Editing a nanobody against a LytR family transcriptional regulator

The target is a LytR family transcriptional regulator from the Terrabacteria group, and the sequence shown may be only one of its domains.

Target sequence: MRDLAAALFYDPQVKSEGASVEVRSAGARNGVAQSVADRLTERAFVVSNVTDGATGRSAVLVRNGSKRYTANALALQLGGLPVDTLPSGELSSADIVVRVGSDFRGLATDLAR

Starting nanobody, the first baseline: QVQLVESGGGLVQAGGSLRLSCAASGRTSSLGVVGWFRQAPGKERESVAAILWRNGYKHYADSVKGRFTISRDNSKNTVYLQMNSLKPEDTAVYYCAATRRRYNIGEEYYEYWGQGTQVTVSS

Structure prediction before any mutation:
């Protein structure tokens, strides 16, 4: 079914927040950011962009508290990444930036429940 | 292997509306993103709007939010740009573009481009 994966990972509070997610490659190997974006999309997160940025460690960056539940859910899905505030001067059209650095170990929780 | 043809451009007075169409033909089943760009004389080409096929997410430039709407006709391979409350600053050649990439909306990722359609907004 076209929405089977979304049904398996449905979270009404994530849906209610309606957050857009940018996946940003920050030193990860070629293709990793796209793979992360595909996996998050399968888990019903709304990925709005995949970009390249400055090298840095993996984290979930959230602009403000209105999308914090989604940021925490993303961090958990990505193996327990730290959740930090997106700096006020950081340009992104998304509500949340998932930064994927060379320290990213993959989607350890990729198994369906 | 994808061809894009824009239509719907023209001359309109400020405050008016136009609807641009982008008809896609060829191997359209692999497209992941379709977007609209514009280029005014003496300026760099800029993104206007994009629609992501997989999740339906719509992106708009700040200068057009609330005035322009991108949409897709699923029964046809056609993407629209509804332009309302037009301003002289919207005068430009408008280009439809598409990529097979699923989440990339930057100009550098677009593989297929239409010929452009002129929009002129008179004061």
């Amino acid at each position: 079914m076209r929405d089977l994966a979304a049904a398996l990972f449905y979270d009404p509070q994530v849906k209610s927040e309606g957050a857009s997610v940018e996946v940003r490659s920050a030193g990860a190997r070629n293709g990793v950011a796209q793979s992360v974006a595909d996996r998050l999309t399968e888990r019903a997160f709304v990925v709005s962009n995949v970009t390249d940025g400055a090298t840095g460690r993996s984290a979930v960056l959230v602009r403000n508290g209105s999308k914090r539940y989604t940021a925490n859910a993303l961090a958990l899905q990505l193996g327990g990444l730290p959740v930090d505030t997106l700096p006020s001067g950081e340009l992104s059209s998304a509500d949340i930036v998932v930064r994927v650095g060379s320290d990213f170990r993959g989607l350890a929780t990729d198994l369906a429940r | 292997q994808v061809q894009l043809v824009e239509s719907g451009g023209g001359l309109v007075q400020a405050g008016g509306s136009l609807r641009l169409s982008c008809a896609a033909s060829g191997r359209t089943s692999s497209l992941g993103v379709v977007g609209w760009f514009r280029q005014a004389p003496g300026k760099e080409r800029e993104s206007v709007a994009a629609i992501l096929w997989r999740n339906g997410y719509k992106h708009y430039a700040d200068s057009v939010k609330g005035r322009f709407t991108i949409s897709r006709d699923n029964s046809k391979n056609t993407v629209y740009l509804q332009m309302n409350s037009l301003k002289p600053e919207d005068t430009a050649v408008y280009y439809c573009a598409a990529t097979r990439r699923r989440y990339n909306i930057g100009e550098e990722y677009y593989e297929y481009w239409g010929q452009g359609t002129q929009v002129t907004v008179s004061s």

The structures and the binding outcomes described here are all computed from modeled complexes of target and binder; none has been measured.

The first mutant carries two edits, glycine 56 to aspartate in the binder's CDR2 and isoleucine 105 to leucine in its CDR3. In the baseline, Gly56 has no steady contact with the target, and Ile105 only grazes the target's Ser48 and Asn49. The double variant is dropped, as it is predicted to bind the target far worse. The model gives no trustworthy placement for either new side chain. Leucine is about as large and greasy as isoleucine, so the contacts don't explain the size of the loss, and the pair can't be split here.

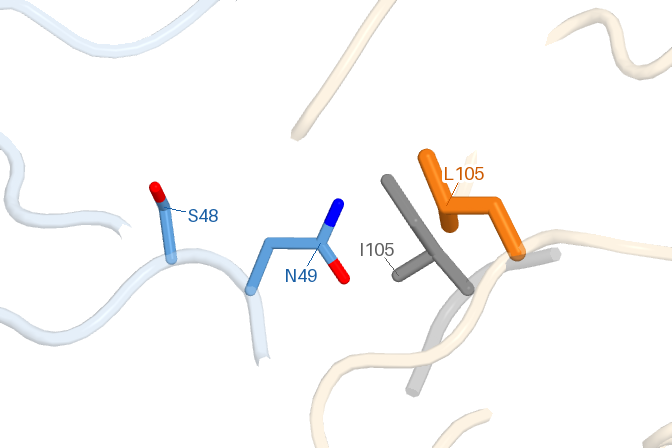
Isoleucine 105 to leucine, with the old side chain in gray, the new one in orange and the target's Ser48 and Asn49 in blue, laid onto the earlier design's pose. The close-ups each come from a single predicted structure, whose polar contacts are dashed; some don't hold up in repeat predictions, and the text doesn't count them.

The second mutant changes arginine 54 to isoleucine in CDR2 and arginine 102 to lysine in CDR3. Both arginines form salt bridges with the target's Asp38, and Arg54 also lies against the target's Thr41. In this binder, the two edits together are predicted to improve binding, so both enter the baseline. Ile54 keeps the contact with Thr41 but gives up the salt bridge, while Lys102 maintains its own with Asp38. One positive charge may be enough for that single acidic residue, though the model doesn't say which edit brings the gain.

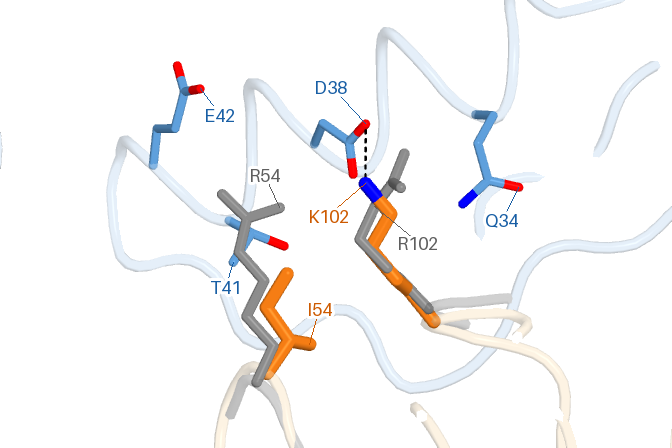
Arginine 54 to isoleucine and arginine 102 to lysine, with the target's Gln34, Asp38, Thr41 and Glu42.

Next come leucine 52 to tyrosine in CDR2 and tyrosine 109 to leucine in CDR3. Leu52 rests on the target's Ser48, and Tyr109 lightly touches the target's Val50. With both edits in place, the binder plausibly binds the target far worse, and the baseline keeps its Leu52 and Tyr109. Neither new residue can be placed with confidence. A bulky ring may be too large for the spot beside Ser48, but the change at 109 could equally be to blame.

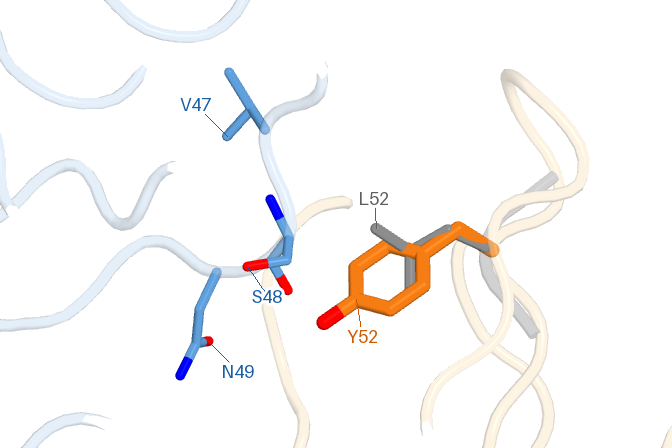
Leucine 52 to tyrosine, laid onto the earlier design's pose, with the target's Val47, Ser48 and Asn49.

Here leucine 52 to tyrosine is examined again, this time with asparagine 55 to aspartate, also in CDR2. Leu52 still covers the target's Ser48, and the side chain of Asn55 hydrogen-bonds to the backbone of the target's Val47. Binding to the target is predicted to be greatly diminished, and neither edit is kept. The model again offers no dependable pose for the new side chains. Aspartate swaps a neutral amide for a negative charge, which may suit that backbone contact less well, but the tyrosine could account for the loss too.

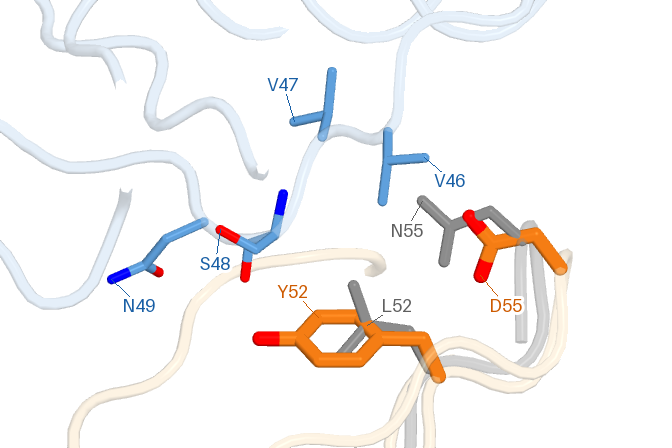
Leucine 52 to tyrosine and asparagine 55 to aspartate, laid onto the earlier design's pose, with the target's Val46, Val47, Ser48 and Asn49.

Another mutant pairs leucine 52 to isoleucine with asparagine 104 to methionine in CDR3. Leu52 is in contact with the target's Ser48, and the side chain of Asn104 hydrogen-bonds to the backbone of the target's Val50. The double variant is predicted to bind about as well as the baseline, no gain and no loss, so it isn't adopted. Ile52 stays against Ser48, and Met104 trades the hydrogen bond for greasy contact with Val50. The binder's His59 also picks up a hydrogen bond to the backbone of Ser48 and packs against that residue. These new contacts may offset the lost one.

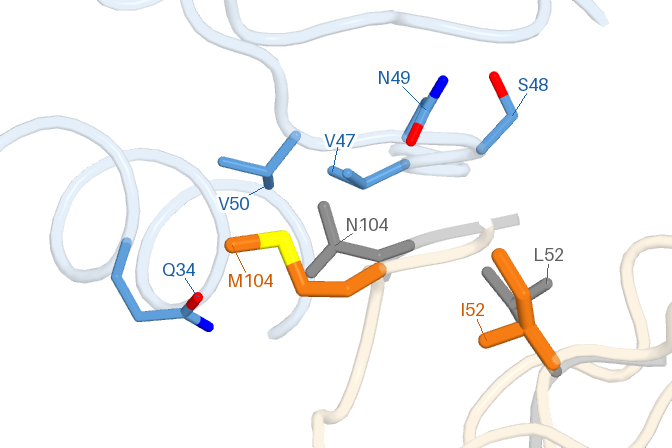
Leucine 52 to isoleucine and asparagine 104 to methionine, with the target's Gln34, Val47, Ser48, Asn49 and Val50.

The following mutant has two CDR2 edits, isoleucine 54 to serine and histidine 59 to leucine. Ile54 packs against the target's Thr41, while His59 just reaches the target's Ser93. In this binder, the pair is predicted to reduce binding severely, and the baseline is unchanged. No reliable pose emerges for Ser54 or Leu59. Serine is smaller and more polar than isoleucine, so it probably covers Thr41 less well, though the histidine edit may share the blame.

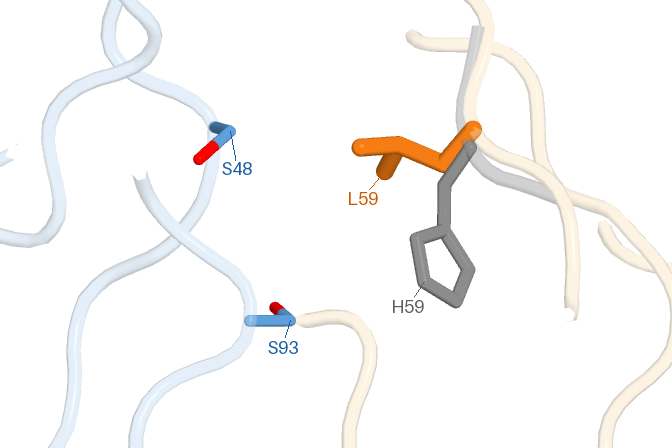
Histidine 59 to leucine, laid onto the earlier design's pose, with the target's Ser48 and Ser93.

Two neighbors in CDR3 change next, lysine 102 to serine and tyrosine 103 to tryptophan. Lys102 holds the salt bridge with the target's Asp38. Tyr103 packs among the target's Gln34, Ala37, Asp38, Val47, Asn49 and Val50, hydrogen-bonds to Asp38 and Thr41, and makes a backbone-to-backbone hydrogen bond with Val50. With both edits in place, the binder plausibly binds the target far worse, and neither goes forward. The new residues have no confident placement. Serine carries no charge to pair with Asp38, which may explain part of the loss; tryptophan's share is unknown.

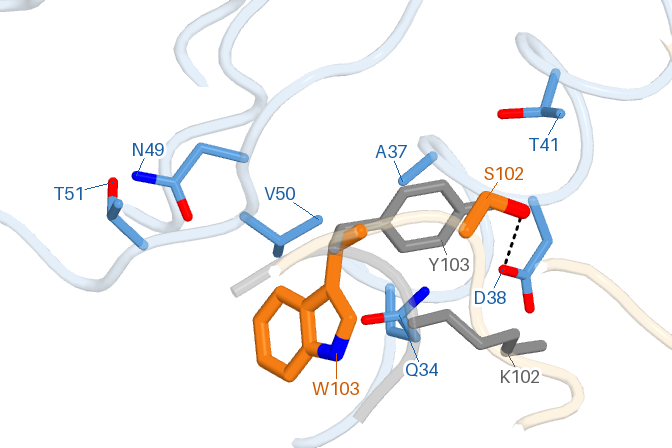
Lysine 102 to serine and tyrosine 103 to tryptophan, with the target's Gln34, Ala37, Asp38, Thr41, Asn49, Val50 and Thr51.

Here asparagine 55 to tyrosine in CDR2 and tyrosine 103 to glycine in CDR3 are examined together. Asn55 supplies the side-chain hydrogen bond to the target's Val47 backbone, and Tyr103 makes the broad set of contacts just described. Binding to the target is predicted to be strongly diminished, and the baseline remains as it was. Neither replacement settles into a believable pose. Glycine has no side chain to fill the space left by the tyrosine ring, a likely cause, but the edit at 55 isn't cleared.

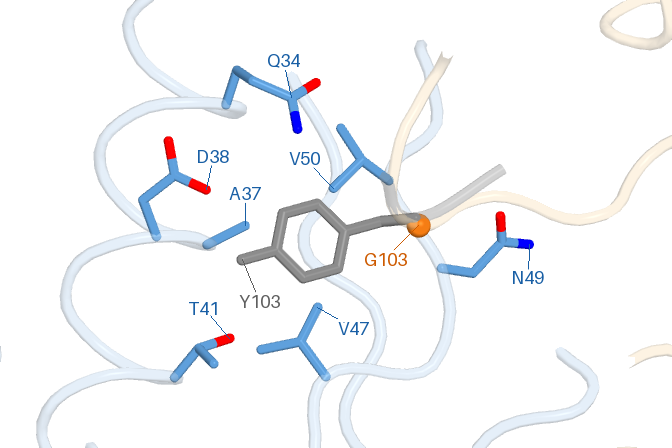
Tyrosine 103 to glycine, laid onto the earlier design's pose, with the target's Gln34, Ala37, Asp38, Thr41, Val47, Asn49 and Val50.

The next mutant combines tryptophan 53 to phenylalanine in CDR2 with glycine 106 to glutamine in CDR3. Neither original residue has a steady contact with the target. The double variant is a keeper, predicted to bind the target better, and both edits join the baseline. Phe53 still touches nothing steadily, but Gln106 hydrogen-bonds to the target's Asn49, and the binder's Ile105 now packs on the same residue. A polar side chain facing a polar asparagine is a reasonable source of the gain, though the phenylalanine may contribute in ways the contacts don't show.

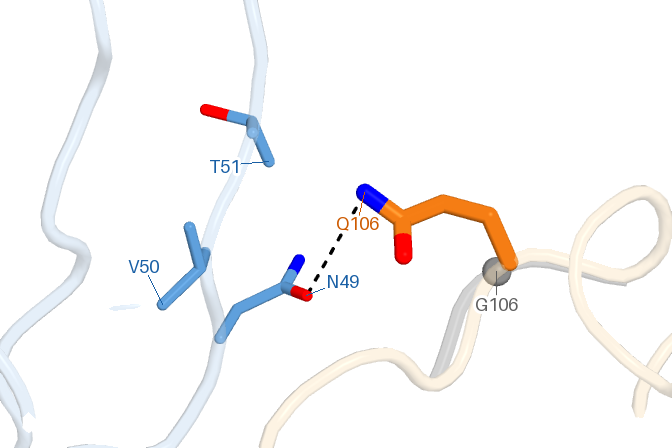
Glycine 106 to glutamine, with the target's Asn49, Val50 and Thr51.

A single edit follows, tyrosine 57 to tryptophan in CDR2. Tyr57 packs against the target's Ser20, Val46 and Ser48. In this binder, the edit is predicted to reduce binding, so Tyr57 stays. Trp57 keeps all three of those contacts, but elsewhere the binder's Tyr103 no longer packs on the target's Asp38, and Ile105 loses Asn49. The larger ring system may shift the binder slightly, at the expense of CDR3.

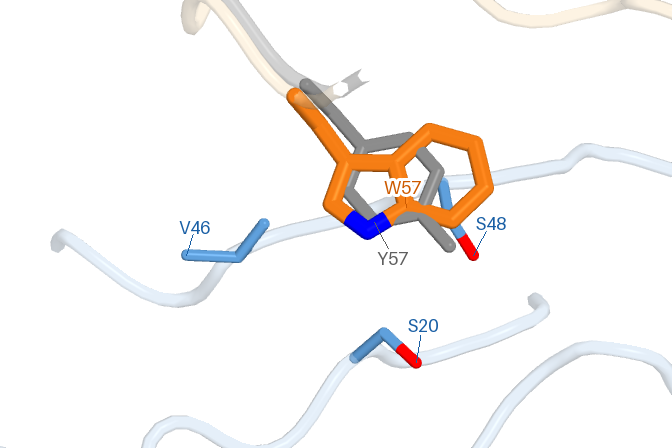
Tyrosine 57 to tryptophan, with the target's Ser20, Val46 and Ser48.

Glycine 56 to aspartate, which accompanied the leucine at 105 in the first mutant, now comes alone. Gly56, in CDR2, has no steady contact with the target. With this edit in place, the binder plausibly binds the target better, and Asp56 enters the baseline. It makes no steady contact of its own, and the binder's Ile105 even loses its packing on the target's Asn49, so the contacts leave the gain unexplained. The result does shift suspicion for the first mutant toward leucine 105, with the caution that the baseline has changed since then.

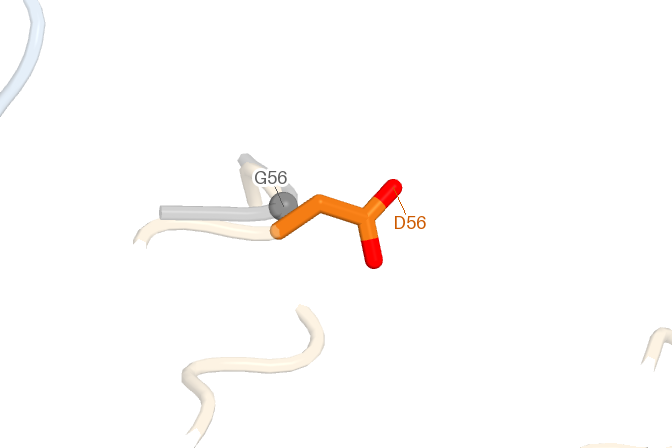
Glycine 56 to aspartate, with no target residue close enough to be drawn.

Here asparagine 104 to leucine, in CDR3, is examined alone. Asn104 uses its side chain to hydrogen-bond to the backbone of the target's Val50. Binding to the target is predicted to be greatly diminished, and Asn104 is retained. The model can't place Leu104 with confidence. Leucine can't make that hydrogen bond, but neither can methionine, which was tolerated alongside isoleucine 52, so the lost bond may be only part of the story.

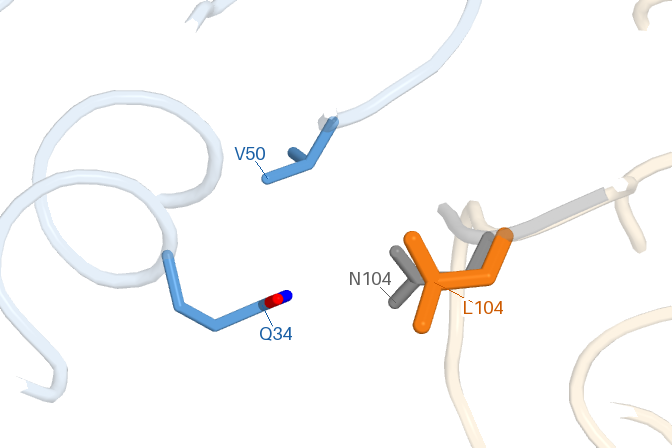
Asparagine 104 to leucine, laid onto the earlier design's pose, with the target's Gln34 and Val50.

Two CDR3 tyrosines change in the next mutant, tyrosine 103 to isoleucine and tyrosine 109 to isoleucine. Tyr103 has the same wide contacts as before, plus a side-chain hydrogen bond to the backbone of the target's Ala37. Tyr109 hydrogen-bonds to the target's Asp52. The double variant is dropped, predicted to bind the target far worse. Neither isoleucine has a dependable pose. Isoleucine lacks both the aromatic ring and the hydroxyl of tyrosine, which probably matters here, but the two positions can't be separated.

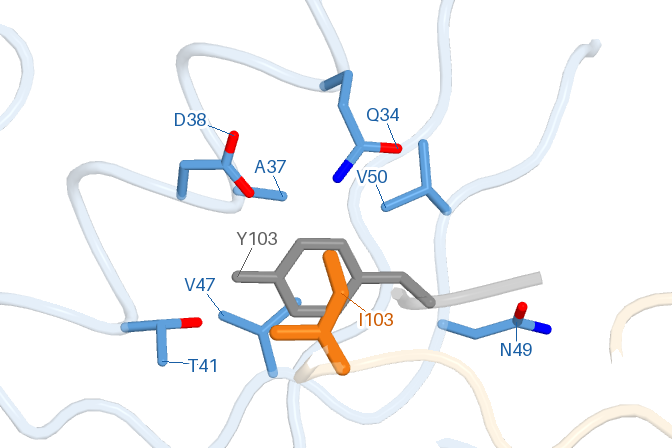
Tyrosine 103 to isoleucine, with the target's Gln34, Ala37, Asp38, Thr41, Val47, Asn49 and Val50.

Another mutant joins isoleucine 54 to threonine in CDR2 with isoleucine 105 to asparagine in CDR3. Ile54 packs on the target's Thr41, and Ile105 has only a faint touch on the target's Asn49. In this binder, the two edits are predicted to reduce binding sharply, and both isoleucines stay. The new side chains have no confident placement. Both edits exchange a greasy side chain for a more polar one, which may weaken the packing, but neither is tested alone.

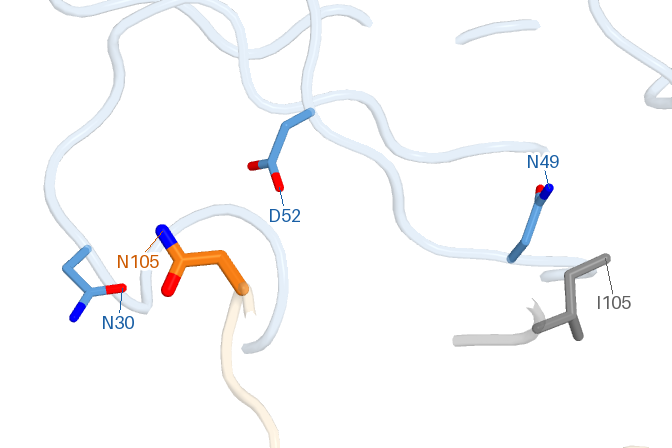
Isoleucine 105 to asparagine, laid onto the earlier design's pose, with the target's Asn30, Asn49 and Asp52.

The next two edits are asparagine 104 to glutamine and glutamine 106 to arginine, both in CDR3. Asn104 makes its hydrogen bond to the target's Val50 backbone, and Gln106 now lightly touches the target's Val50 and Thr51. With both edits in place, the binder plausibly binds the target worse, and the baseline doesn't change. Gln104 preserves the hydrogen bond, and Arg106 brushes Asn49 and Thr51, but the binder's Tyr109 loses its hydrogen bond to the target's Asp52. That lost polar contact fits the decline, whichever edit causes it.

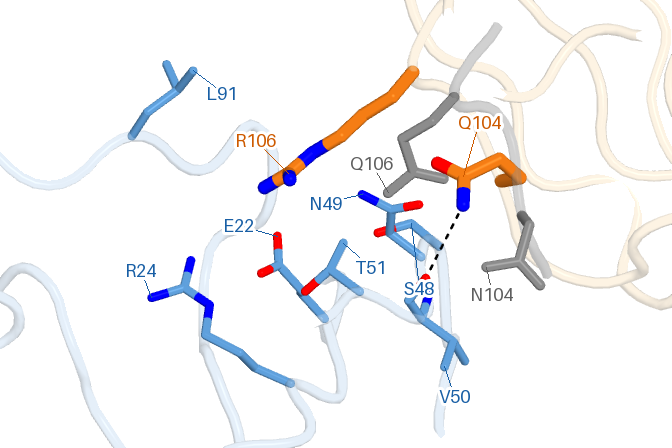
Asparagine 104 to glutamine and glutamine 106 to arginine, with the target's Glu22, Arg24, Ser48, Asn49, Val50, Thr51 and Leu91.

Here glutamine 106 to asparagine is examined by itself. Gln106, in CDR3, has its light contact with the target's Val50 and Thr51. Binding to the target is predicted to be greatly diminished by it, so Gln106 is kept. Asn106 grazes only Asn49. The binder's Tyr103 loses its backbone-to-backbone hydrogen bond with Val50, and Tyr109 loses its hydrogen bond to Asp52. Asparagine has the same amide on a shorter side chain, so length seems to matter here.

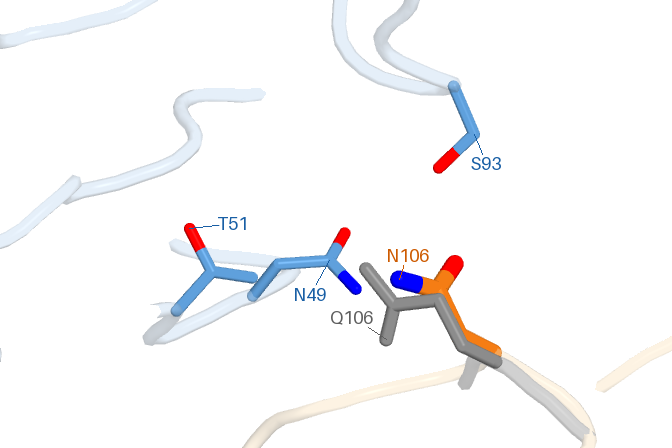
Glutamine 106 to asparagine, with the old binder laid onto the new pose and the target's Asn49, Thr51 and Ser93.

One more mutant pairs tyrosine 57 to phenylalanine in CDR2 with tyrosine 103 to glycine in CDR3. Tyr57 packs on the target's Ser20, Val46 and Ser48, while Tyr103 has its full set of packing and hydrogen bonds. The double variant is dropped, as it is predicted to bind the target far worse. Neither new residue has a reliable pose. Phenylalanine keeps the ring and loses only the hydroxyl, whereas glycine removes a whole side chain, so the change at 103 is the likelier cause, though not an isolated one.

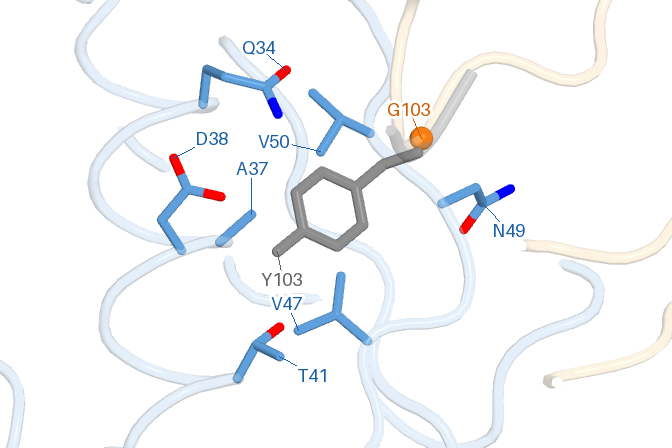
Tyrosine 103 to glycine, laid onto the earlier design's pose, with the target's Gln34, Ala37, Asp38, Thr41, Val47, Asn49 and Val50.

The best design overall is therefore the baseline that carries phenylalanine 53, isoleucine 54, aspartate 56, lysine 102 and glutamine 106. It is predicted to bind far better than the starting nanobody, and its modeled interface is held with moderate confidence.

Final design: QVQLVESGGGLVQAGGSLRLSCAASGRTSSLGVVGWFRQAPGKERESVAAILFINDYKHYADSVKGRFTISRDNSKNTVYLQMNSLKPEDTAVYYCAATRRKYNIQEEYYEYWGQGTQVTVSS

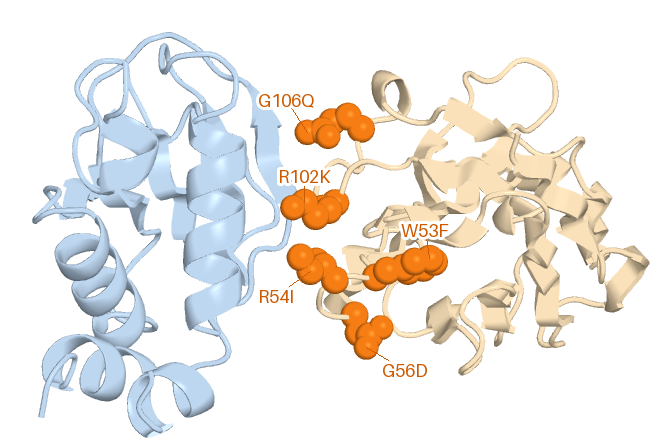
The whole final complex, with the target in pale blue, the binder in pale orange and the side chains that differ from the start as orange spheres.

For this target, the predictions favor a binder built around Tyr103, whose ring packs among the target's Gln34, Ala37, Asp38, Val47, Asn49 and Val50 while its polar contacts reach Asp38 and Thr41. Tryptophan, glycine and isoleucine all fare far worse there, though always alongside a second edit. Beside it, position 102 calls for a positive charge to pair with Asp38, and lysine or arginine can supply it. Position 104 favors asparagine; leucine alone is strongly disfavored, while methionine is tolerated in one pairing. Position 106 favors glutamine, and shortening it to asparagine is costly even as a single edit. Tyr109, with its hydrogen bond to Asp52, also looks worth keeping, but its replacements were only tried in pairs.

In CDR2, the predictions favor a medium-sized greasy residue at 52 against Ser48, with tyrosine best avoided, and isoleucine at 54 against Thr41 rather than serine or threonine. They also favor asparagine at 55 for the Val47 backbone and tyrosine at 57 against Ser20, Val46 and Ser48. Of these, only the penalty for tryptophan at 57 comes from a single edit. His59, which hydrogen-bonds to the Ser48 backbone in the final model, is best left alone on similarly paired evidence. Aspartate at 56 helps by itself, for reasons the contacts don't reveal. The broad caution is to avoid stripping away the tyrosine at 103 or the charge at 102, and to avoid assuming that a similar side chain will do: at 57 and 106, even close relatives are predicted to lose binding.